# A nanobody against dTMP kinase

Target, dTMP kinase: MATAAVHLLQLHMYNERSTGIGQLISSYLEKKLDLQDNAVHLLFTANRWELQPKMIKLLEAGVTLVVDRYSFSGVAFSSAKNGVDLQWCKQPEVGLPKPDLVMYLNIPSSVAATRGQFGEERYEKEEFQKKVANVYEVLKEDNWKELDANKSVEDLQREIFNITTSVVDESGLVSSESIGKLWTEQD

Starting nanobody, numbered sequentially rather than by an antibody scheme: QVKLEESGGGLVQAGGSLRLSCAASGSLFFINDMGWFRQAPGKEREFVADIIVDFPQTYYADSVKGRFTIYRDNYKNTVYLQMNSLKPEDTAVYYCNADLYFTKTDYWGQGTQVTVSS

Predicted structure:
């Protein structure tokens, strides 16, 4: 399962692909560049960090940021691949702005498994997705809201919108000192 | 809902190349993966390639590994299948498929014909 963010009209910020780092990420995603797994992870992490000052500035200006596949998806993807340790994946993310809300779209594995079964490659894909889901279970914190994705698109969109607007309405003004930081707290 | 439109099919000589495109429109936010299947006359539809859109993890049928490459363009919501070193046995109708996070039902395009002459 994947963490998804709700898009708001005020903001479209997510991974910035116009930078030098962002262009390397695009080349990797388009299969024009082949990179070692640890290097890929660090490239995505560096892209998040190069945007961090802009994120802080926008948050202090009262702008709501909606981020798709933030550090959680990055850590889950990298750690689910062979040979990349979970704690190693988390370390370079430590200190990035912590979201006020993480919406996690969960679908039962039994429902996902009924998706069409064509060829043996499906089993490899399902094993990867199971590893990703297990990582998300380890990463969950109190600011996560788990949504049951086994419902109509319209119902899911409505639920996401209501939750997001509620959180935005309650947040008020933000200073840099009040912005949480990823994974700096002792568990 | 999700709508898928394939393009890029055609006639090509063996050893040649084609690039298929699948443009997605509609409720794209919930797409988990997109991929390609093919069906030759008198045969069952078979898997070709798949890409998980949130995690650029790719999967290929053994018959196409090393010759076909699936990738996507985030800005255009389009998935591509680059087909190199084509063989007559690659002749088929190629269908784009999209699966959403929350449904058992796949979405399918109309298909695009690929014909590889010897």
């Amino acid at each position: 399962m994947a963490t998804a963010a709700v898009h708001l009209l005020q903001l479209h910020m997510y991974n910035e692909r116009s930078t030098g780092i962002g262009q390397l990420i695009s080349s990797y995603l388009e299969k024009k560049l082949d990179l070692q797994d640890n290097a890929v992870h660090l490239l995505f992490t560096a892209n998040r960090w190069e945007l961090q000052p802009k994120m802080i500035k926008l948050l202090e200006a009262g702008v709501t940021l909606v981020v798709d596949r933030y550090s959680f998806s990055g850590v889950a993807f990298s750690s689910a691949k062979n040979g990349v340790d979970l704690q190693w994946c988390k370390q370079p993310e430590v200190g990035l702005p912590k979201p006020d809300l993480v919406m996690y779209l969960n679908i039962p594995s039994s429902v996902a498994a009924t998706r069409g079964q064509f060829g043996e490659e499906r089993y490899e894909k399902e094993e990867f997705q199971k590893k990703v889901a297990n990582v998300y279970e380890v990463l969950k914190e109190d600011n996560w809201k788990e949504l049951d994705a086994n419902k109509s698109v319209e119902d899911l969109q409505r639920e996401i919108f209501n939750i997001t607007t509620s959180v935005v309405d309650e947040s008020g003004l933000v200073s840099s000192e009040s912005i949480g930081k990823l994974w700096t707290e002792q568990d | 809902q999700v709508k898928l439109e394939e393009s890029g099919g055609g006639l090509v000589q063996a050893g040649g190349s084609l690039r298929l495109s699948c443009a997605a429109s509609g409720s794209l936010f919930f797409i988990n993966d997109m991929g390609w299947f093919r069906q030759a006359p008198g045969k069952e539809r078979e898997f070709v390639a798949d890409i998980i859109v949130d995690f650029p993890q790719t999967y290929y049928a053994d018959s196409v590994k090393g010759r076909f490459t699936i990738y996507r363009d985030n800005y255009k919501n389009t998935v591509y299948l680059q087909m190199n070193s084509l063989k007559p046995e690659d002749t088929a109708v190629y269908y784009c498929n999209a699966d959403l996070y929350f449904t058992k039902t796949d979405y399918w395009g109309q298909g695009t014909q690929v014909t590889v002459s010897s």

All structures and binding effects described here are computed, not measured.

## Step 1: F30L and T103K

The binder's Phe30, in CDR1, rests against target Leu105, Val153, Leu156, Gln157 and Ile160, while its Thr103, in CDR3, grazes target Ile107. After F30L and T103K, predicted affinity is about level with the starting design, which remains the incumbent. Leucine reaches only Val153, and lysine finds no lasting partner. New packing by binder Phe29 and Tyr101 may compensate.

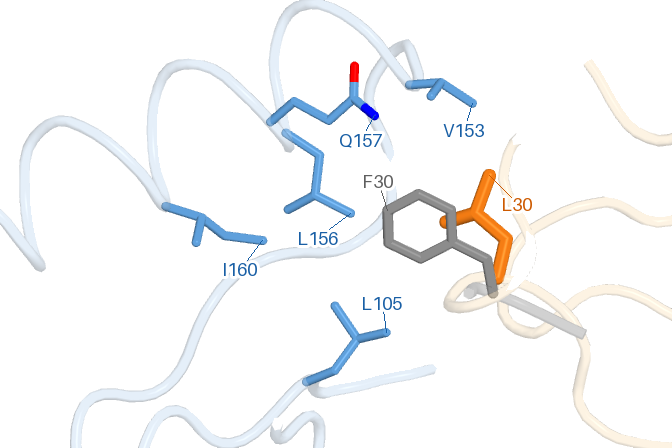
F30L, with the old side chain gray, the new one orange, and target Leu105, Val153, Leu156, Gln157 and Ile160 blue. These views use one predicted model apiece and draw its polar contacts as dashes; the description keeps to bonds found in a majority of the models.

## Step 2: N32Y and P56F

Binder Asn32 brushes target Gln129, and Pro56, in CDR2, lies against target Tyr28 and Leu29. With N32Y and P56F, the binder is predicted to bind far less tightly, and the incumbent stays. The complex cannot be placed reliably, so contacts offer no explanation. Either bulky ring might be hard to accommodate.

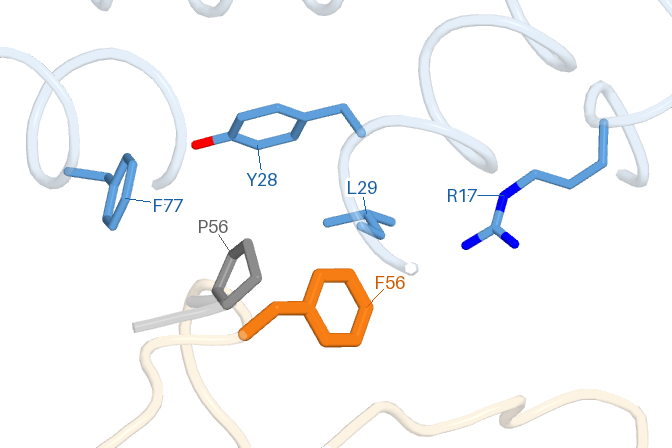
P56F with target Arg17, Tyr28, Leu29 and Phe77.

## Step 3: D33S and F55M

Binder Asp33 forms salt bridges with target Arg115 and Lys125, and binder Phe55 touches target Phe77. Should D33S and F55M be adopted, the target is expected to be held about equally tightly, so neither is kept. Serine hydrogen-bonds to Lys125, and methionine contacts target Phe44 as well as Phe77. Binder Asp99 picks up a salt bridge to Lys125, perhaps covering for the missing acid.

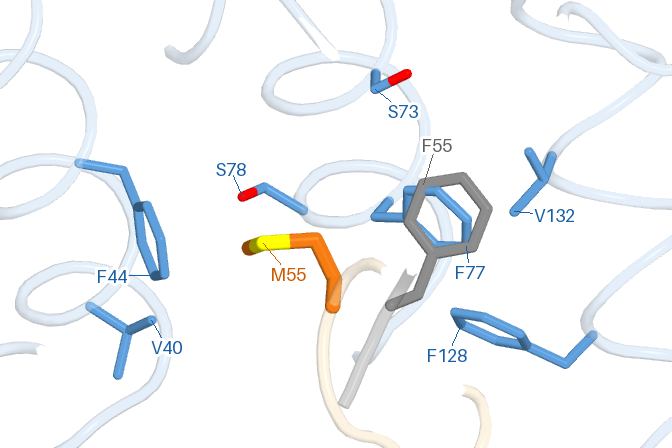
F55M with target Phe44, Phe77, Phe128 and Val132.

## Step 4: F55L and Y101P

Binder Phe55 leans on target Phe77, while binder Tyr101 skims target Ala2 and Ile107. Once F55L and Y101P are in the sequence, computed affinity is essentially unchanged, and the incumbent stands. Leucine retains Phe77, and proline settles against Ile107. Together with step 3, this suggests that position 55 accepts several hydrophobic side chains.

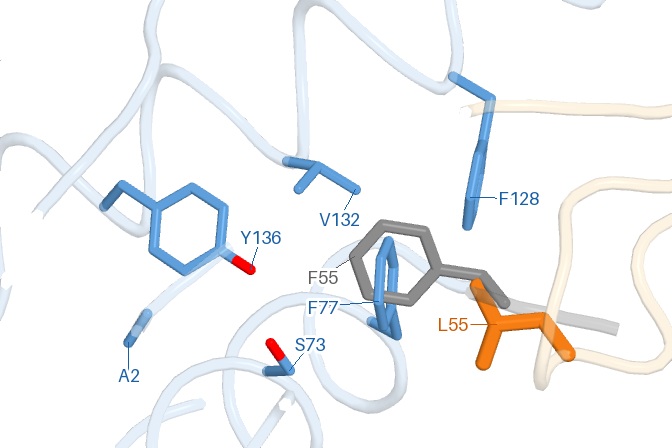
F55L with target Ser73, Phe77, Phe128, Val132 and Tyr136.

## Step 5: P56D and F102G

Binder Pro56 contacts target Tyr28 and Leu29, and binder Phe102 covers target Ala149, Val153 and Leu156. Under P56D and F102G, predicted affinity moves upward, making this design the incumbent.

Asp56 forms a salt bridge with target Lys31, touches Phe77 and makes a backbone hydrogen bond to Lys81. Gly102 hydrogen-bonds, backbone to backbone, with target Ala149 and Lys151. Removing the ring may let CDR3 approach more closely, although the gain could come from either mutation.

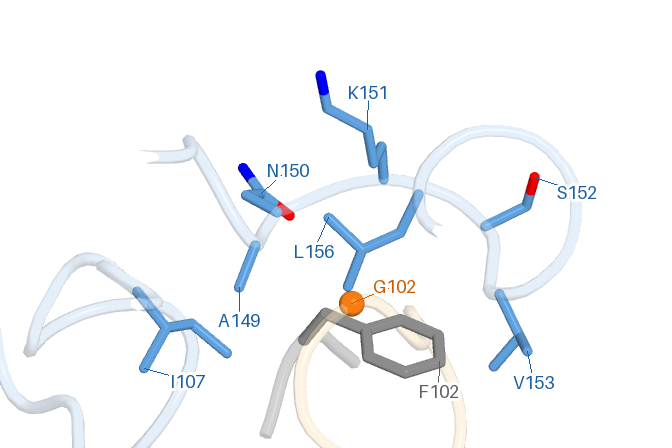
F102G with target Ala149, Lys151, Val153 and Leu156.

## Step 6: Q57E and D99L

Binder Gln57 lies against target Phe128, and binder Asp99 against target Arg115. Under Q57E and D99L, modelled affinity holds roughly steady, and both are dropped. Glutamate adds target Phe77 and a salt bridge to Lys81, while leucine touches Ala112 and Arg115. Binder Asp54 loses its salt bridge to target Arg69, which may offset these additions.

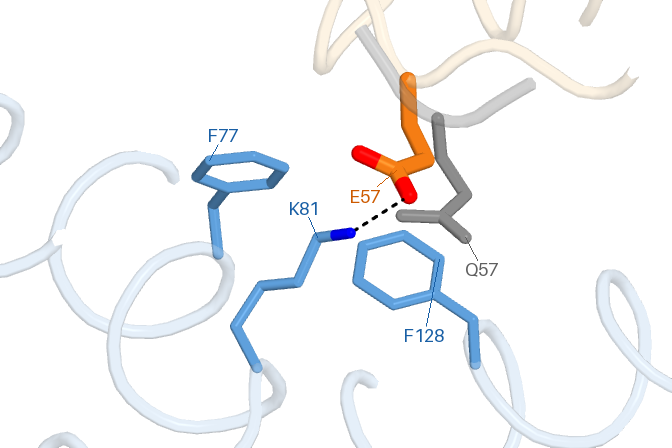
Q57E with target Phe77, Lys81 and Phe128.

## Step 7: D33E and D54E

Binder Asp33 pairs with target Arg115 and Lys125, and binder Asp54 with target Arg69. After D33E and D54E, the binder shows a predicted gain in affinity and becomes the incumbent.

The nanobody shifts on the target. Glu33 preserves the salt bridges, while Glu54 rests against Arg69 and hydrogen-bonds to target Ser73 and Tyr136. An extra methylene plausibly brings those hydroxyls within reach, but the two mutations are not tested separately.

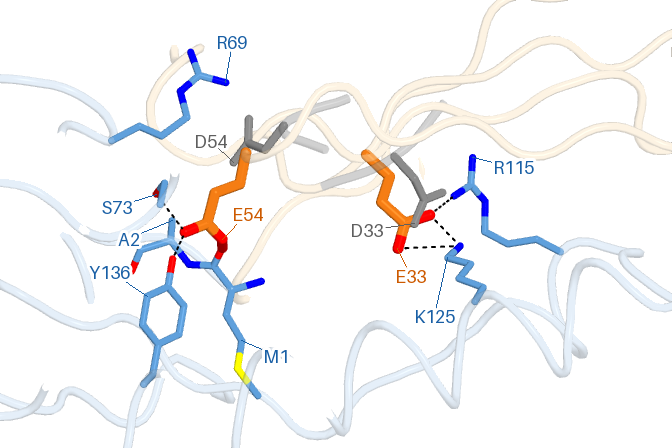
D54E and D33E with target Arg69, Ser73, Arg115, Lys125 and Tyr136.

## Step 8: N32R and M34E

In CDR1, binder Asn32 only grazes target Met1, and binder Met34 does the same with target Arg115. With N32R and M34E, the binder appears in the model to bind more tightly, and both mutations join the incumbent.

Arg32 reaches target Ala112, and binder Asp50 gains contact with target Gln117. Glu34 remains at the fringe of Arg115, where its charge might help at a distance. These modest changes do not fully explain the gain.

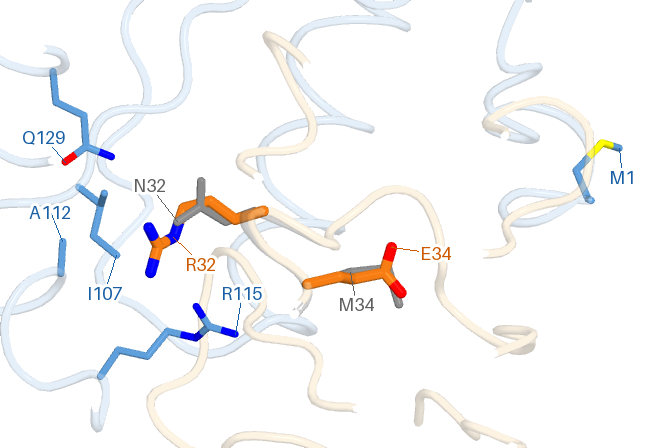
N32R and M34E with target Met1, Ala112 and Arg115.

## Step 9: D99S and G102S

Binder Asp99 touches target Arg115, and binder Gly102 bonds to the backbone of target Ala149. Should D99S and G102S be adopted, the predicted hold on the target is about the same, so the incumbent stays. Ser99 has no stable contact, while Ser102 sits against target Val153 and hydrogen-bonds to its backbone. A small polar residue seems able to trade one hydrogen bond for another here.

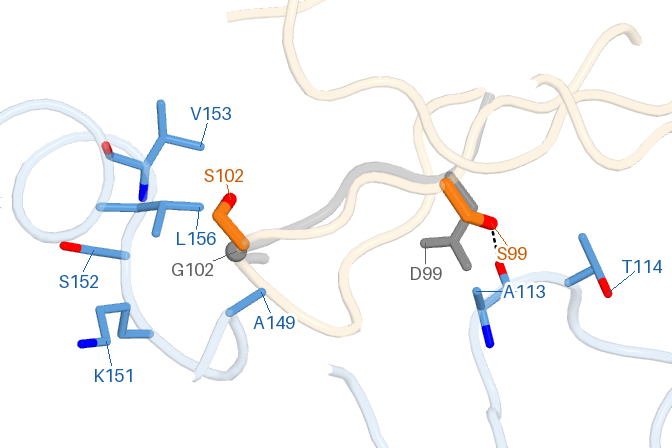
G102S and D99S with target Ala149, Lys151 and Val153.

## Step 10: I52G and Q57R

Binder Ile52 nestles against target Lys125 and Gln129, and binder Gln57 against target Phe77 and Phe128. Once I52G and Q57R are in place, predicted affinity is much lower, and the pair is discarded. Arginine keeps the aromatic contacts, but glycine loses its hold on the target. The likely costs are a gap left by isoleucine, a positive charge near target Lys81, or both.

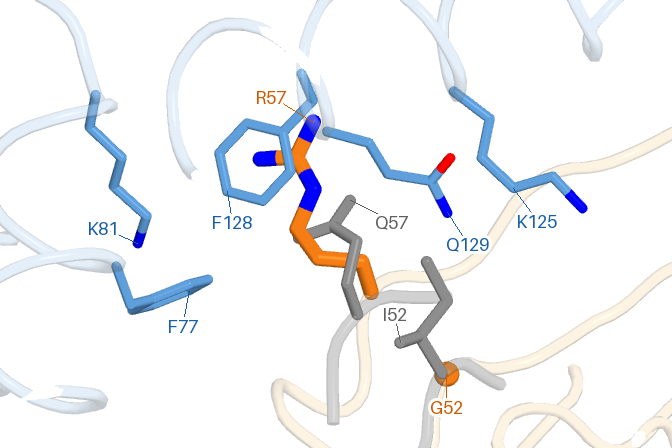
Q57R and I52G with target Phe77, Lys81, Lys125, Phe128 and Gln129.

## Step 11: R32N and Y59H

Binder Arg32 contacts target Ala112, and binder Tyr59 spans target Glu124 and Lys125. Under R32N and Y59H, computed affinity moves sharply downward, leaving the incumbent in place. Asparagine makes no persistent contact, histidine keeps only Lys125, and binder Phe55 parts from target Tyr136. Both replacements are shorter and may simply lack the reach.

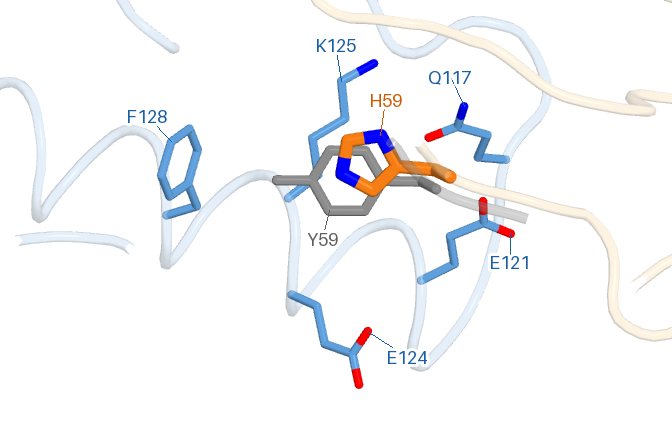
Y59H with target Glu121, Glu124, Lys125 and Phe128.

## Step 12: N97Y and G102D

Binder Asn97 hydrogen-bonds to target Arg115, and binder Gly102 to the backbone of target Ala149. Under N97Y and G102D, predicted affinity goes down, and neither is retained.

Tyrosine lies against Arg115 and hydrogen-bonds to target Gln117. Arg115 loses its salt bridge with binder Asp50 and gains one with binder Asp99. Asp102 gives up the backbone bond and meets target Val153, whose nonpolar side chain probably suits a charge poorly.

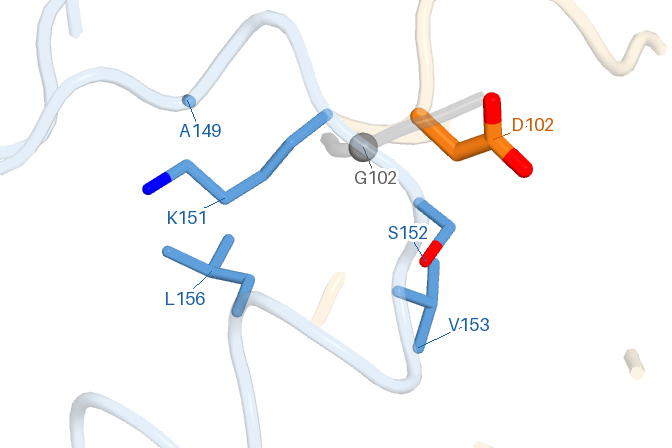
G102D with target Ala149, Lys151, Val153 and Leu156.

## Step 13: D50A and I52R

Binder Asp50 forms salt bridges with target Arg115 and Lys125 and touches Gln117, while binder Ile52 contacts Lys125 and Gln129. After D50A and I52R, the binder shows a large predicted loss in affinity, and the incumbent is kept.

Alanine has no steady partner, and arginine merely brushes Gln129. The nanobody shifts, separating its Glu54 from target Ser73 and breaking the salt bridge between its Glu33 and Lys125. Removing an acid and adding a base probably both work against this positive patch.

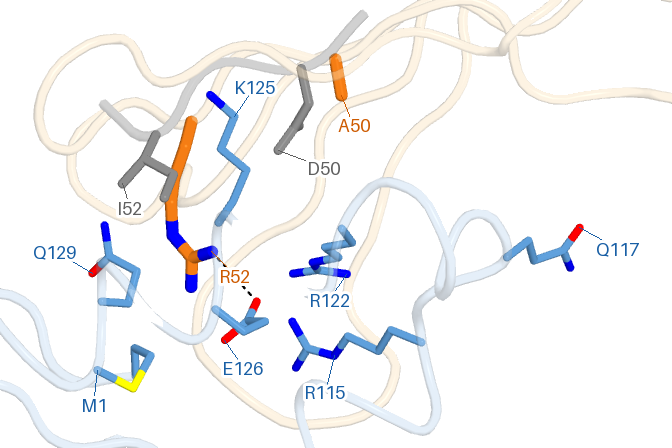
I52R and D50A with target Arg115, Gln117, Lys125 and Gln129.

## Step 14: G102E and K104L

Binder Gly102 bonds to the backbone of target Ala149, whereas binder Lys104 has no regular partner. With G102E and K104L, the binder is predicted to bind less tightly, so the incumbent stands. Leucine also makes no lasting contact, and glutamate exchanges the backbone bond for contact with target Val153. Serine gives up the same bond without a net penalty, so acidic charge or extra size is the likelier problem, though neither is isolated.

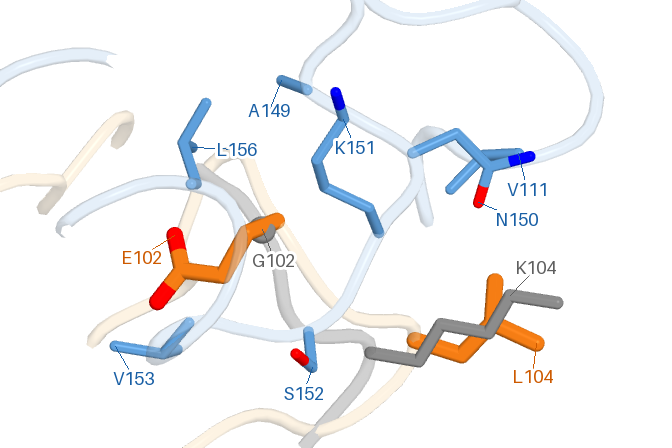
G102E and K104L with target Val111, Ala149 and Val153.

## Step 15: Q57E and T103Q

Binder Gln57 rests on target Phe77 and Phe128, and binder Thr103 skims target Lys151. Should Q57E and T103Q be adopted, the target is expected to be held about as tightly, and the incumbent remains. Glutamate again pairs with target Lys81, while Gln103 touches Asn150 and Lys151 and bonds to the latter backbone to backbone. These additions bring no clear benefit, perhaps because polar groups must shed water to pair.

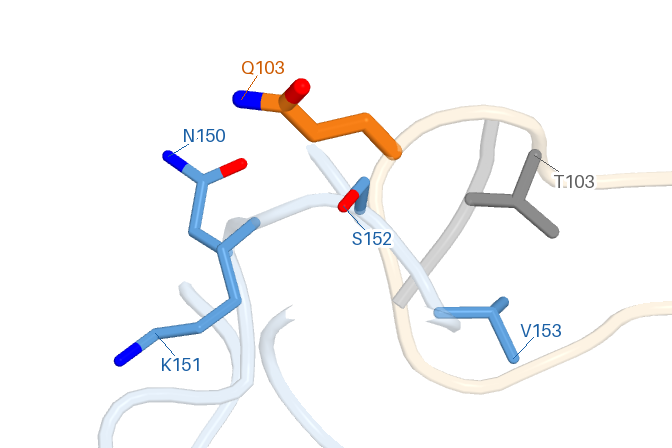
T103Q with target Asn150, Lys151, Ser152 and Val153.

## What the target favors

The best design comes from step 8 and carries N32R, D33E, M34E, D54E, P56D and F102G. Its interface is modelled with confidence, and its predicted binding is far stronger than that of the starting design.

Final sequence: QVKLEESGGGLVQAGGSLRLSCAASGSLFFIREEGWFRQAPGKEREFVADIIVEFDQTYYADSVKGRFTIYRDNYKNTVYLQMNSLKPEDTAVYYCNADLYGTKTDYWGQGTQVTVSS

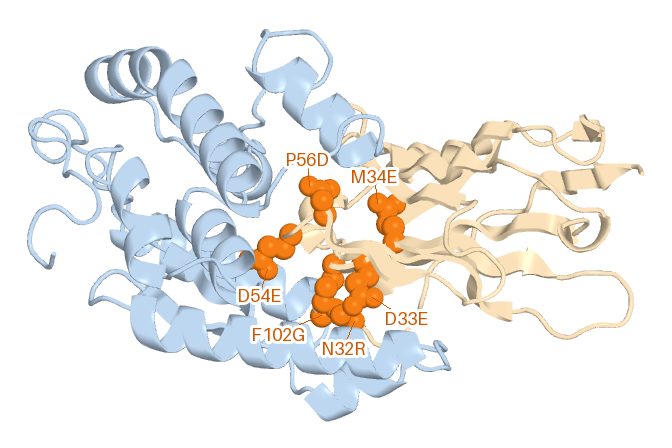
The final complex, with the target pale blue, the binder pale orange and side chains that differ from the start as orange spheres.

Because mutations come in pairs, preferences at single positions are inferences. The predictions favor acids at binder positions 33 and 50, facing target Arg115 and Lys125, although serine at 33 is tolerated early on. They also favor glutamate at binder position 54, reaching target Ser73 and Tyr136, and a small, uncharged residue at 102, beside the target's backbone.

Binder Ile52 and Tyr59 appear worth keeping around target Lys125, as does Arg32 against target Ala112. Hydrophobic side chains suit binder position 30, by target Val153, and position 55, by target Phe77. Binder Asp56 belongs to a favored pair, but its early salt bridge is absent from the final model, where it touches target Leu29. Positions 99 and 103 seem permissive.

The predictions argue against removing the side chain at binder position 52, placing arginine at 52 or 57 near the target's lysines, putting an acid at 102, and introducing aromatic rings at 32 and 56 together.